# Mutating a minibinder against a bacterial ferredoxin subunit

The binder covered a patch of strands and loops on its target, the ferredoxin subunit of a bacterial non-heme iron oxygenase. The strands presented hydrophobic side chains, while the neighboring loops were rich in acidic ones.

Target sequence: MARFVKVADVGEVPPGTVKLVFVEGFPVALYNVEGQVYATDDTCTHDEASMSEGKLTGPVIKCYLHGAEYDVRTGKVLRMPAVAPLNTHAVKVEGKEIWVSLDGQGQGGGSL

Starting binder, an 81-residue helical minibinder: MSLLERMMYESFMEIYRAVRRELRRTGSKKRGLRVLREKSSPEAVEKMLREDGKGLSEEEREEFRKAVENNARRIKKRLFQ

A model of the two together, with the target as the first chain:
Amino acid sequence: MARFVKVADVGEVPPGTVKLVFVEGFPVALYNVEGQVYATDDTCTHDEASMSEGKLTGPVIKCYLHGAEYDVRTGKVLRMPAVAPLNTHAVKVEGKEIWVSLDGQGQGGGSL
Amino acid sequence: MSLLERMMYESFMEIYRAVRRELRRTGSKKRGLRVLREKSSPEAVEKMLREDGKGLSEEEREEFRKAVENNARRIKKRLFQ
């Protein structure tokens, strides 16, 4: 059974932004891509940098430290030096609340 | 960030970094798993609670214990798949 945890209100994640949130202290990055909110691990698979401190351009998050790029919708690596994809997480938006579940593989973002 | 949330996050990062560092140093899955087990053990958790958890309620202490257990499993899945 998937367990969702409230992590933010929708107003905390404006379009085109990334926000660091936590599920039981586990760091998760939220991305607002044109009204769709996606979630990944916040820790870069290459260098342990925080993805939420990176630059989001469309669905692409660029790690600030070595320039690894990932598609936030799938976690797929788009640019080296990263090799392993980011884990994605299920997102549910209910009313003004954003909820995330770490117990299931992500199936895409939640619509705002 | 509450004291509970800060302790949960800091323990996650300490354990994650320690395991990843050991894996890089030795190339050994067995040694990495040993670090994970030691850093997330009940004994390690109780030490963290004694040293940093004075402000936590008993309910919050139990939440912390559960969080470390869950996060150790998440770290294992990420670093040892």

Every complex described here was modeled, and every binding outcome was a prediction drawn from those models, not a measurement.

Initially, the binder's helix 1 ran from the target's Phe22, Phe26 and Pro27 to its Glu48, while helix 4 met the target's Glu24, Phe26, Asp41 and Leu102. Each mutant was compared with the template, meaning the best design so far.

## R20Q

R20Q was predicted to be detrimental to binding. The binder's Arg20, on helix 1, had formed a salt bridge with the target's Glu48 and a hydrogen bond to its His46 backbone. Glutamine, shorter and uncharged, only grazed Glu48, suggesting that this acidic loop favored a long, positive side chain.

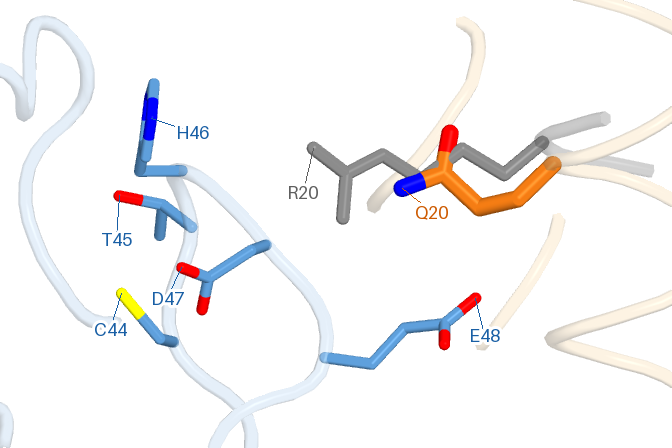
R20Q beside the target's His46 and Glu48, with the old side chain gray, the new one orange and target residues blue. Throughout, dashed lines are the polar contacts of just the one model drawn; the description keeps to bonds found in a majority of the models.

## R20Y and N71F

When R20Y and N71F were introduced into the template, predicted binding was greatly weakened. No reliable pose emerged. Aromatic rings had replaced both the arginine paired with the target's Glu48 and the helix 4 asparagine bonded to its Glu24 backbone, so either could have been responsible.

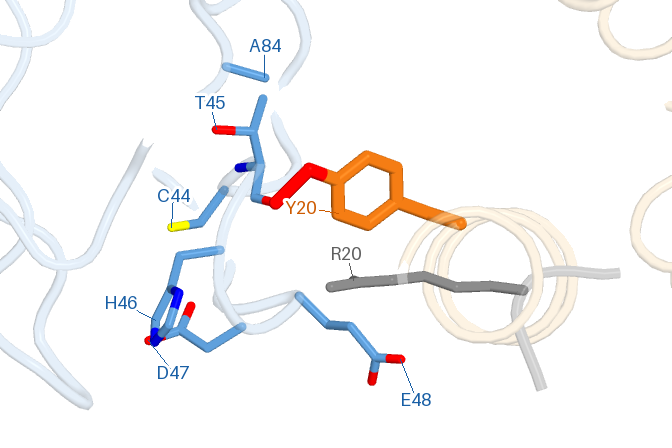
R20Y near the target's His46, Asp47 and Glu48.

## M8Q and F80L

Together, M8Q and F80L improved modeled binding. The binder's Gln8 packed against the target's Glu24 just as methionine had, and loop position 80 made no lasting contact before or after. A polar amide may have suited the acidic neighbor, but the contacts did not explain the gain. This mutant became the template.

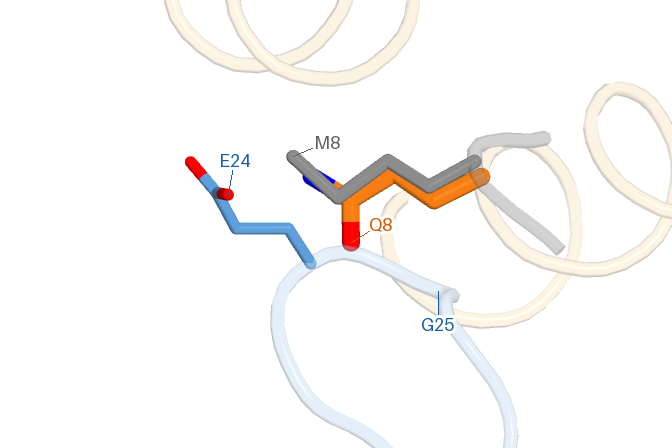
M8Q beside the target's Glu24 and Gly25.

## N70R and N71Y

Predicted binding under N70R and N71Y was severely impaired. Both binder asparagines had hydrogen-bonded to the target's Glu24, and with bulkier replacements the complex could not be modeled confidently. Crowding against that loop was one possible cause.

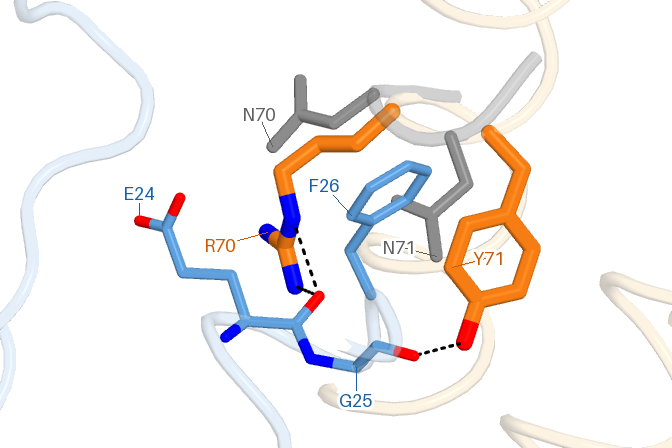
N71Y and N70R near the target's Glu24, Gly25 and Phe26.

## M1I and R74Y

The affinity prediction for M1I with R74Y pointed down. The binder's Ile1 hardly reached the target's Phe22, where methionine had packed. On helix 4, Tyr74 kept arginine's packing on the target's Phe26 and Leu102 and removed a like-charge encounter with its Arg3. However, the salt bridge to the target's Glu24 disappeared, as did the hydrogen bond from the binder's Asn70. Neither mutation could be blamed alone.

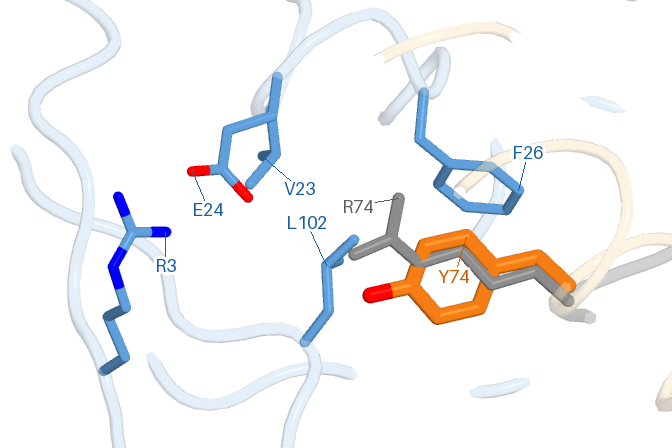
R74Y among the target's Arg3, Glu24, Phe26 and Leu102.

## N71Q

Relative to the template, N71Q was predicted to be highly beneficial. The binder's Asn71 had bonded to the target's Glu24 backbone and packed on Phe26; glutamine bonded to the Gly25 backbone instead. Helix 1 contacts shifted too, with the binder's Glu5 and Gln8 settling on the target's Phe22. The extra methylene plausibly let the amide reach a better-placed partner. This mutant became the template.

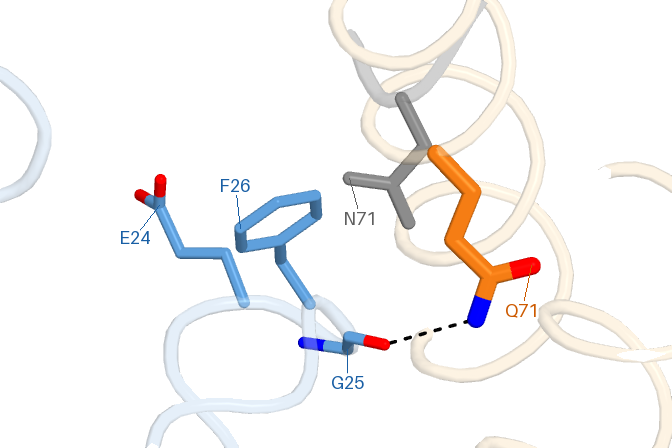
N71Q beside the target's Glu24, Gly25 and Phe26.

## E5D and Q71R

When E5D and Q71R entered the template, modeled binding weakened. The binder's Asp5 still packed on the target's Phe22, and Arg71 kept the bond to its Gly25 backbone. The only lost contact was a distant salt bridge between the binder's Arg24 and the target's Glu48, leaving the cause unclear.

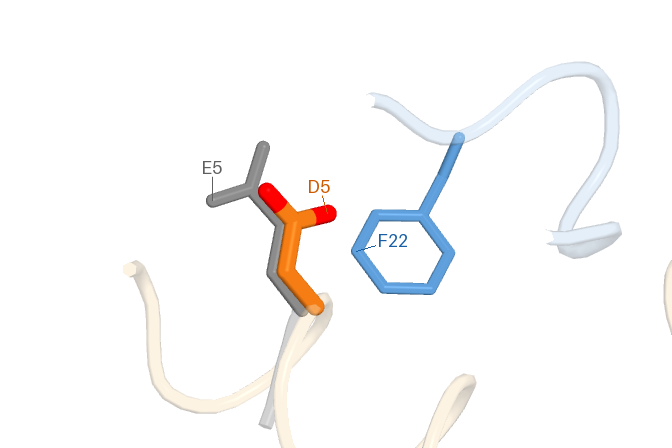
E5D beside the target's Phe22.

## Y16R and A67R

In this binder, Y16R with A67R sharply impaired predicted binding. On helix 1, Arg16 kept tyrosine's contact with the target's Thr43 but traded Glu48 packing for a bond to the Cys44 backbone. On helix 4, Arg67 pressed on the target's Glu24 and Gly25, which alanine had only brushed. The binder's Arg20 also lost its backbone hydrogen bond. The added bulk may have unsettled the fit despite the attractive charge.

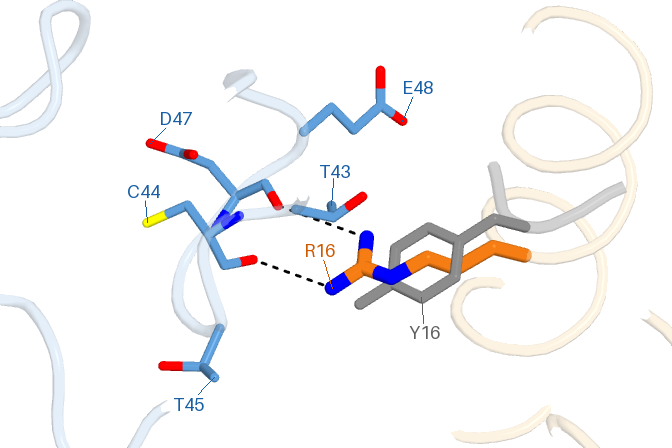
Y16R near the target's Thr43, Cys44 and Glu48.

## F12E and R20L

Computed binding under F12E and R20L was much poorer. No dependable pose was found. Glutamate put a charge where the binder's Phe12 had covered the target's Phe26 and Pro27, while leucine could not form Arg20's salt bridge to the target's Glu48. Both looked chemically mismatched.

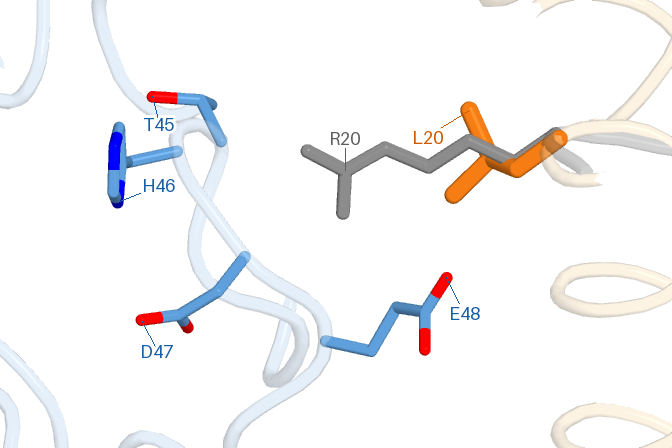
R20L, laid onto the earlier design's pose, near the target's His46, Asp47 and Glu48.

## Y9F and N70M

Predicted affinity fell steeply with Y9F and N70M. The binder's Phe9 retained tyrosine's packing on the target's Leu20 and Phe22. Met70 packed on the target's Glu24, but its side chain could not reproduce asparagine's hydrogen bond to that backbone. Losing either this bond or the tyrosine hydroxyl could have mattered.

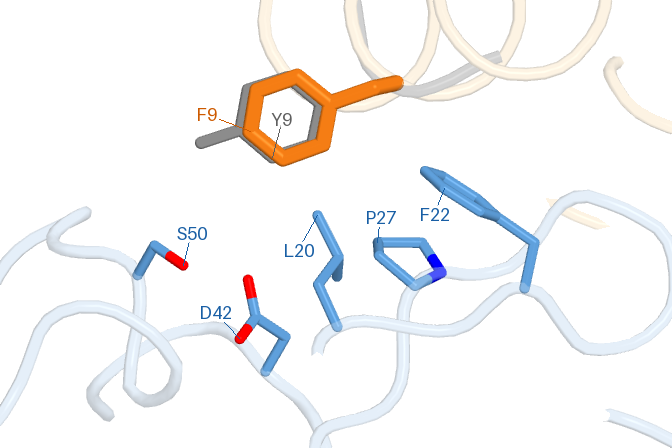
Y9F near the target's Leu20, Phe22 and Pro27.

## Q8N and Y9L

Q8N with Y9L was expected to be strongly detrimental to binding. The binder's Asn8 kept glutamine's contacts with the target's Phe22 and Gly25, whereas Leu9 held Phe22 but lost Leu20. Smaller side chains perhaps covered this hydrophobic strand less well, though the contact changes were modest for such a drop.

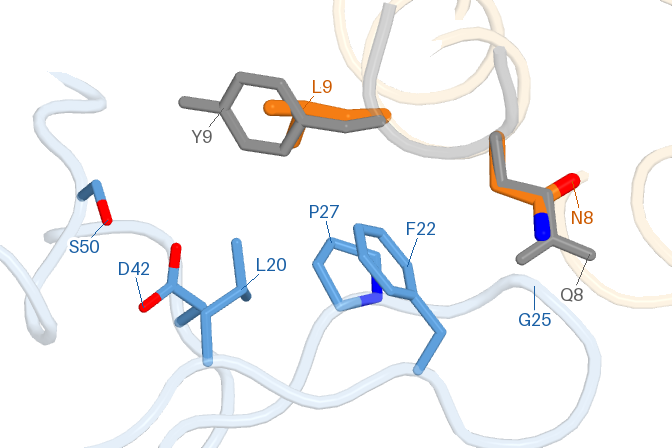
Y9L and Q8N near the target's Leu20, Phe22 and Gly25.

## F12H and R74M

When F12H and R74M were introduced, predicted binding improved. The binder's His12 preserved ring packing on the target's Phe26 and Pro27 and added a hydrogen bond to Thr43. Met74 gave up a salt bridge to the target's Asp103 but still packed on Phe26 and Leu102, while the binder's Asn70 gained a bond to the target's Val23 backbone. Both replacements seemed to suit their surroundings, and the pair was carried forward in the template.

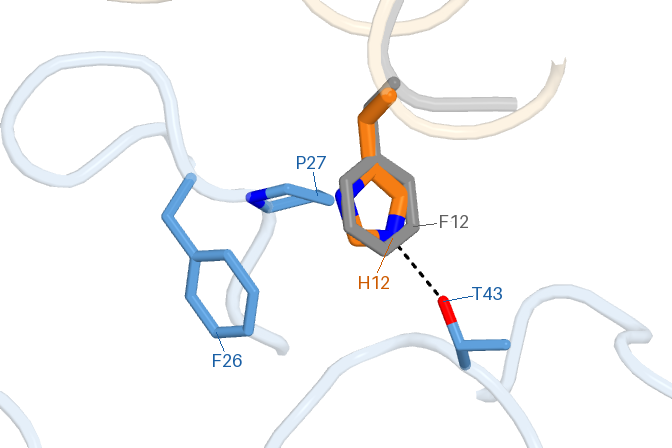
F12H beside the target's Phe26, Pro27 and Thr43.

## H12W and R78S

Introducing H12W and R78S impaired modeled binding. The binder's Trp12 kept histidine's contacts. On helix 4, however, Ser78 lost arginine's salt bridges to the target's Asp41 and Asp103 and its hydrogen bond to Asn87. The binder's Lys77 also released Asp103. Losing Arg78 seemed the likelier cause, although it was not tested alone.

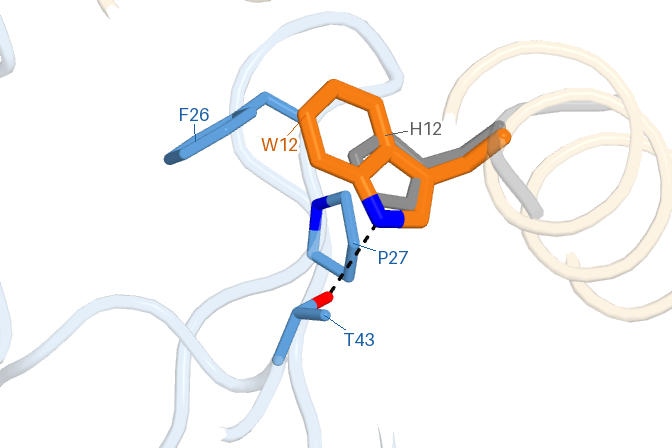
H12W beside the target's Phe26, Pro27 and Thr43.

## Y9L and R78F

Binding under Y9L and R78F was predicted to be heavily impaired. The model gave no trustworthy pose. Leucine removed the binder's ring from the target's Phe22, and phenylalanine offered no charge to the target's Asp41 and Asp103.

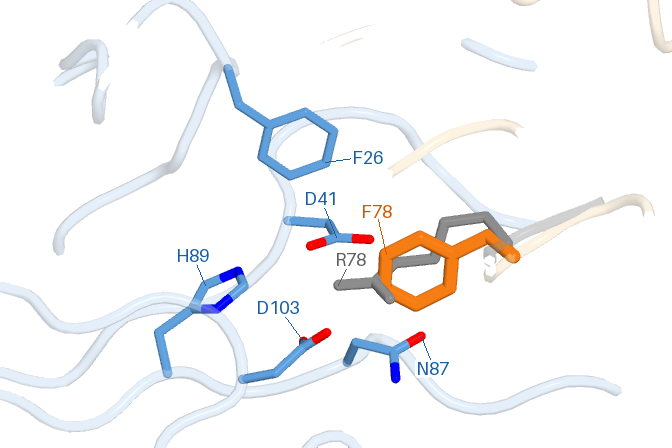
R78F, laid onto the earlier design's pose, near the target's Asp41, Asn87 and Asp103.

## H12Y and D52F

The affinity prediction for H12Y with D52F was flat. The binder's Tyr12 packed on the target's Phe26 and Pro27 without bonding to Thr43, and position 52, on helix 3, stayed off the interface. The ring may have mattered more than the hydrogen bond, though new packing elsewhere could have compensated. The template was retained.

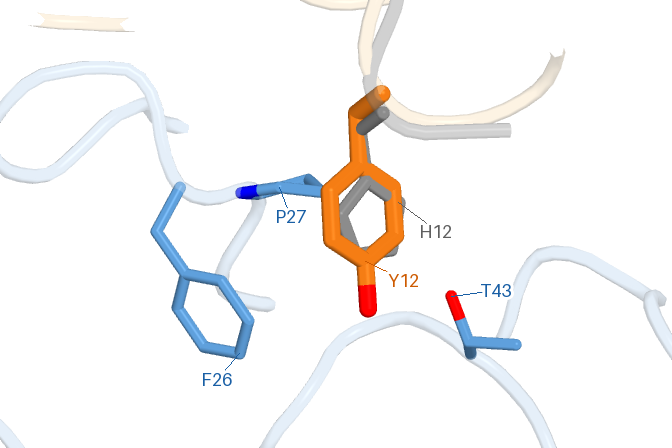
H12Y beside the target's Phe26, Pro27 and Thr43.

## R24H

R24H was likely neutral for binding, according to the model. In this template the binder's Arg24, on helix 1, only skimmed the target's His46, and histidine made no stable contact. There was apparently little to lose, and the mutation was not kept.

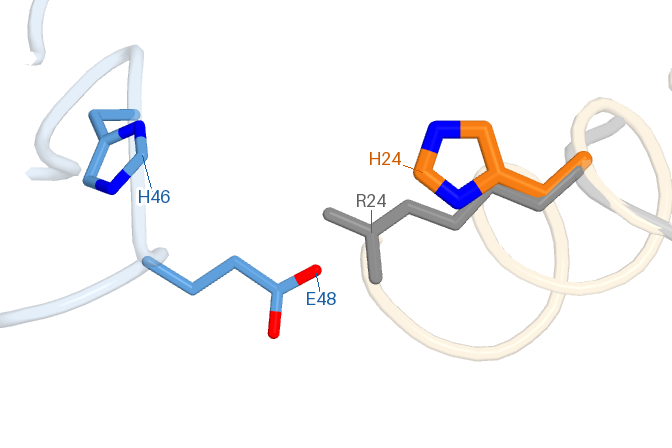
R24H near the target's His46 and Glu48.

## R17Q

With R17Q in the template, predicted binding was essentially unchanged. The binder's Gln17 lost arginine's salt bridge to the target's Glu48, but Arg20 still paired with that residue, perhaps making the bridge redundant. The template stood.

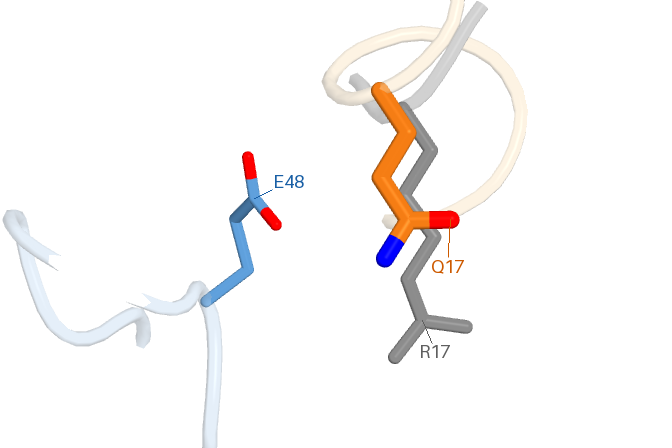
R17Q beside the target's Glu48.

## Y16S

Y16S had no appreciable effect on computed binding. The binder's Ser16 touched the target's Glu48 but no longer Thr43. The binder's His12 and Arg20 lost hydrogen bonds, while its Arg17 traded a salt bridge for a bond to the target's Glu48 backbone and Arg20 gained a bridge to Asp47. These exchanges may have balanced out, and the template was kept.

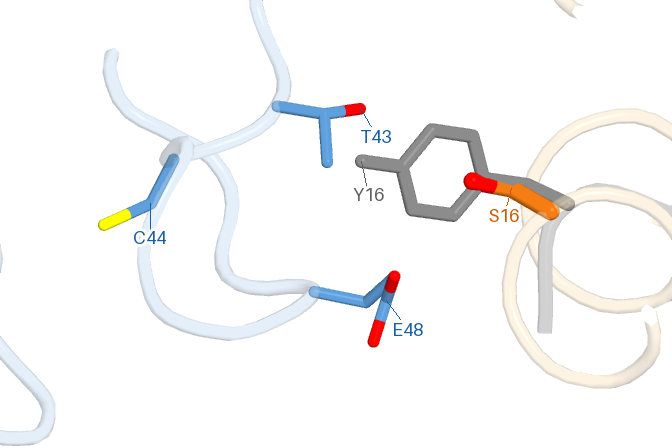
Y16S near the target's Thr43, Cys44 and Glu48.

## Y9N and M13E

Modeled binding under Y9N and M13E was drastically impaired. No convincing pose remained. Asparagine removed the binder's ring from the target's Phe22, and glutamate placed a presumably repulsive charge where the binder's Met13 had packed on the target's Glu48.

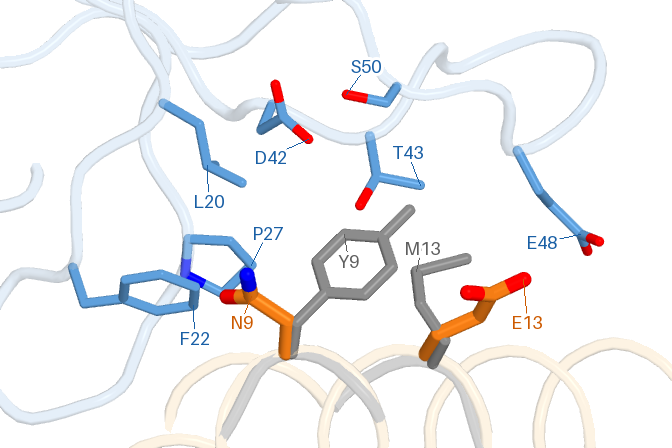
Y9N and M13E, laid onto the earlier design's pose, near the target's Phe22 and Glu48.

## The resulting design

The best design carried M8Q, F12H, N71Q, R74M and F80L. It was predicted to bind far better than the starting binder, with a confidently modeled interface.

Final sequence: MSLLERMQYESHMEIYRAVRRELRRTGSKKRGLRVLREKSSPEAVEKMLREDGKGLSEEEREEFRKAVENQARMIKKRLLQ

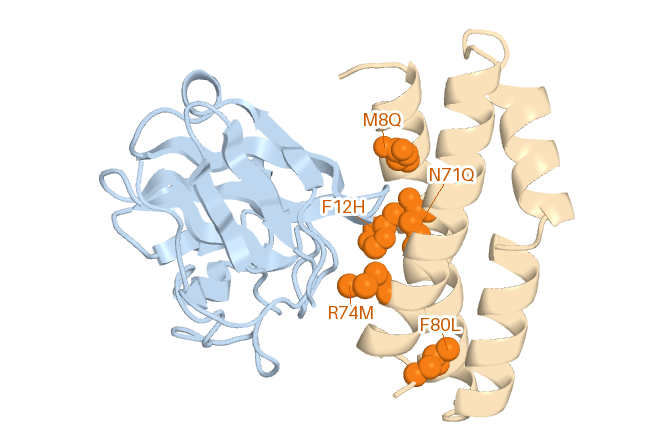
The whole final complex, with the target pale blue, the binder pale orange and side chains that differ from the start as orange spheres.

## What the predictions favored

On the target's hydrophobic patch, the predictions favored a binder with Tyr9 against Phe22, a ring such as histidine at position 12 over Phe26 and Pro27, and methionine at 74 against Phe26 and Leu102. Along the target's Val23 to Gly25 backbone, they favored the amides of Asn70 and Gln71, with N71Q the clearest single gain. The target's acidic edges called for the binder's Arg20 at Glu48 and probably Arg78 at Asp41 and Asp103. Binder positions 16, 17 and 24 each tolerated a substitution.

Changes to avoid, judged mostly from paired mutations, were replacing the binder's Tyr9, adding bulky residues at 67, 70 or 71, putting acids at 12 or 13, and removing the positive charge at 20 or 78.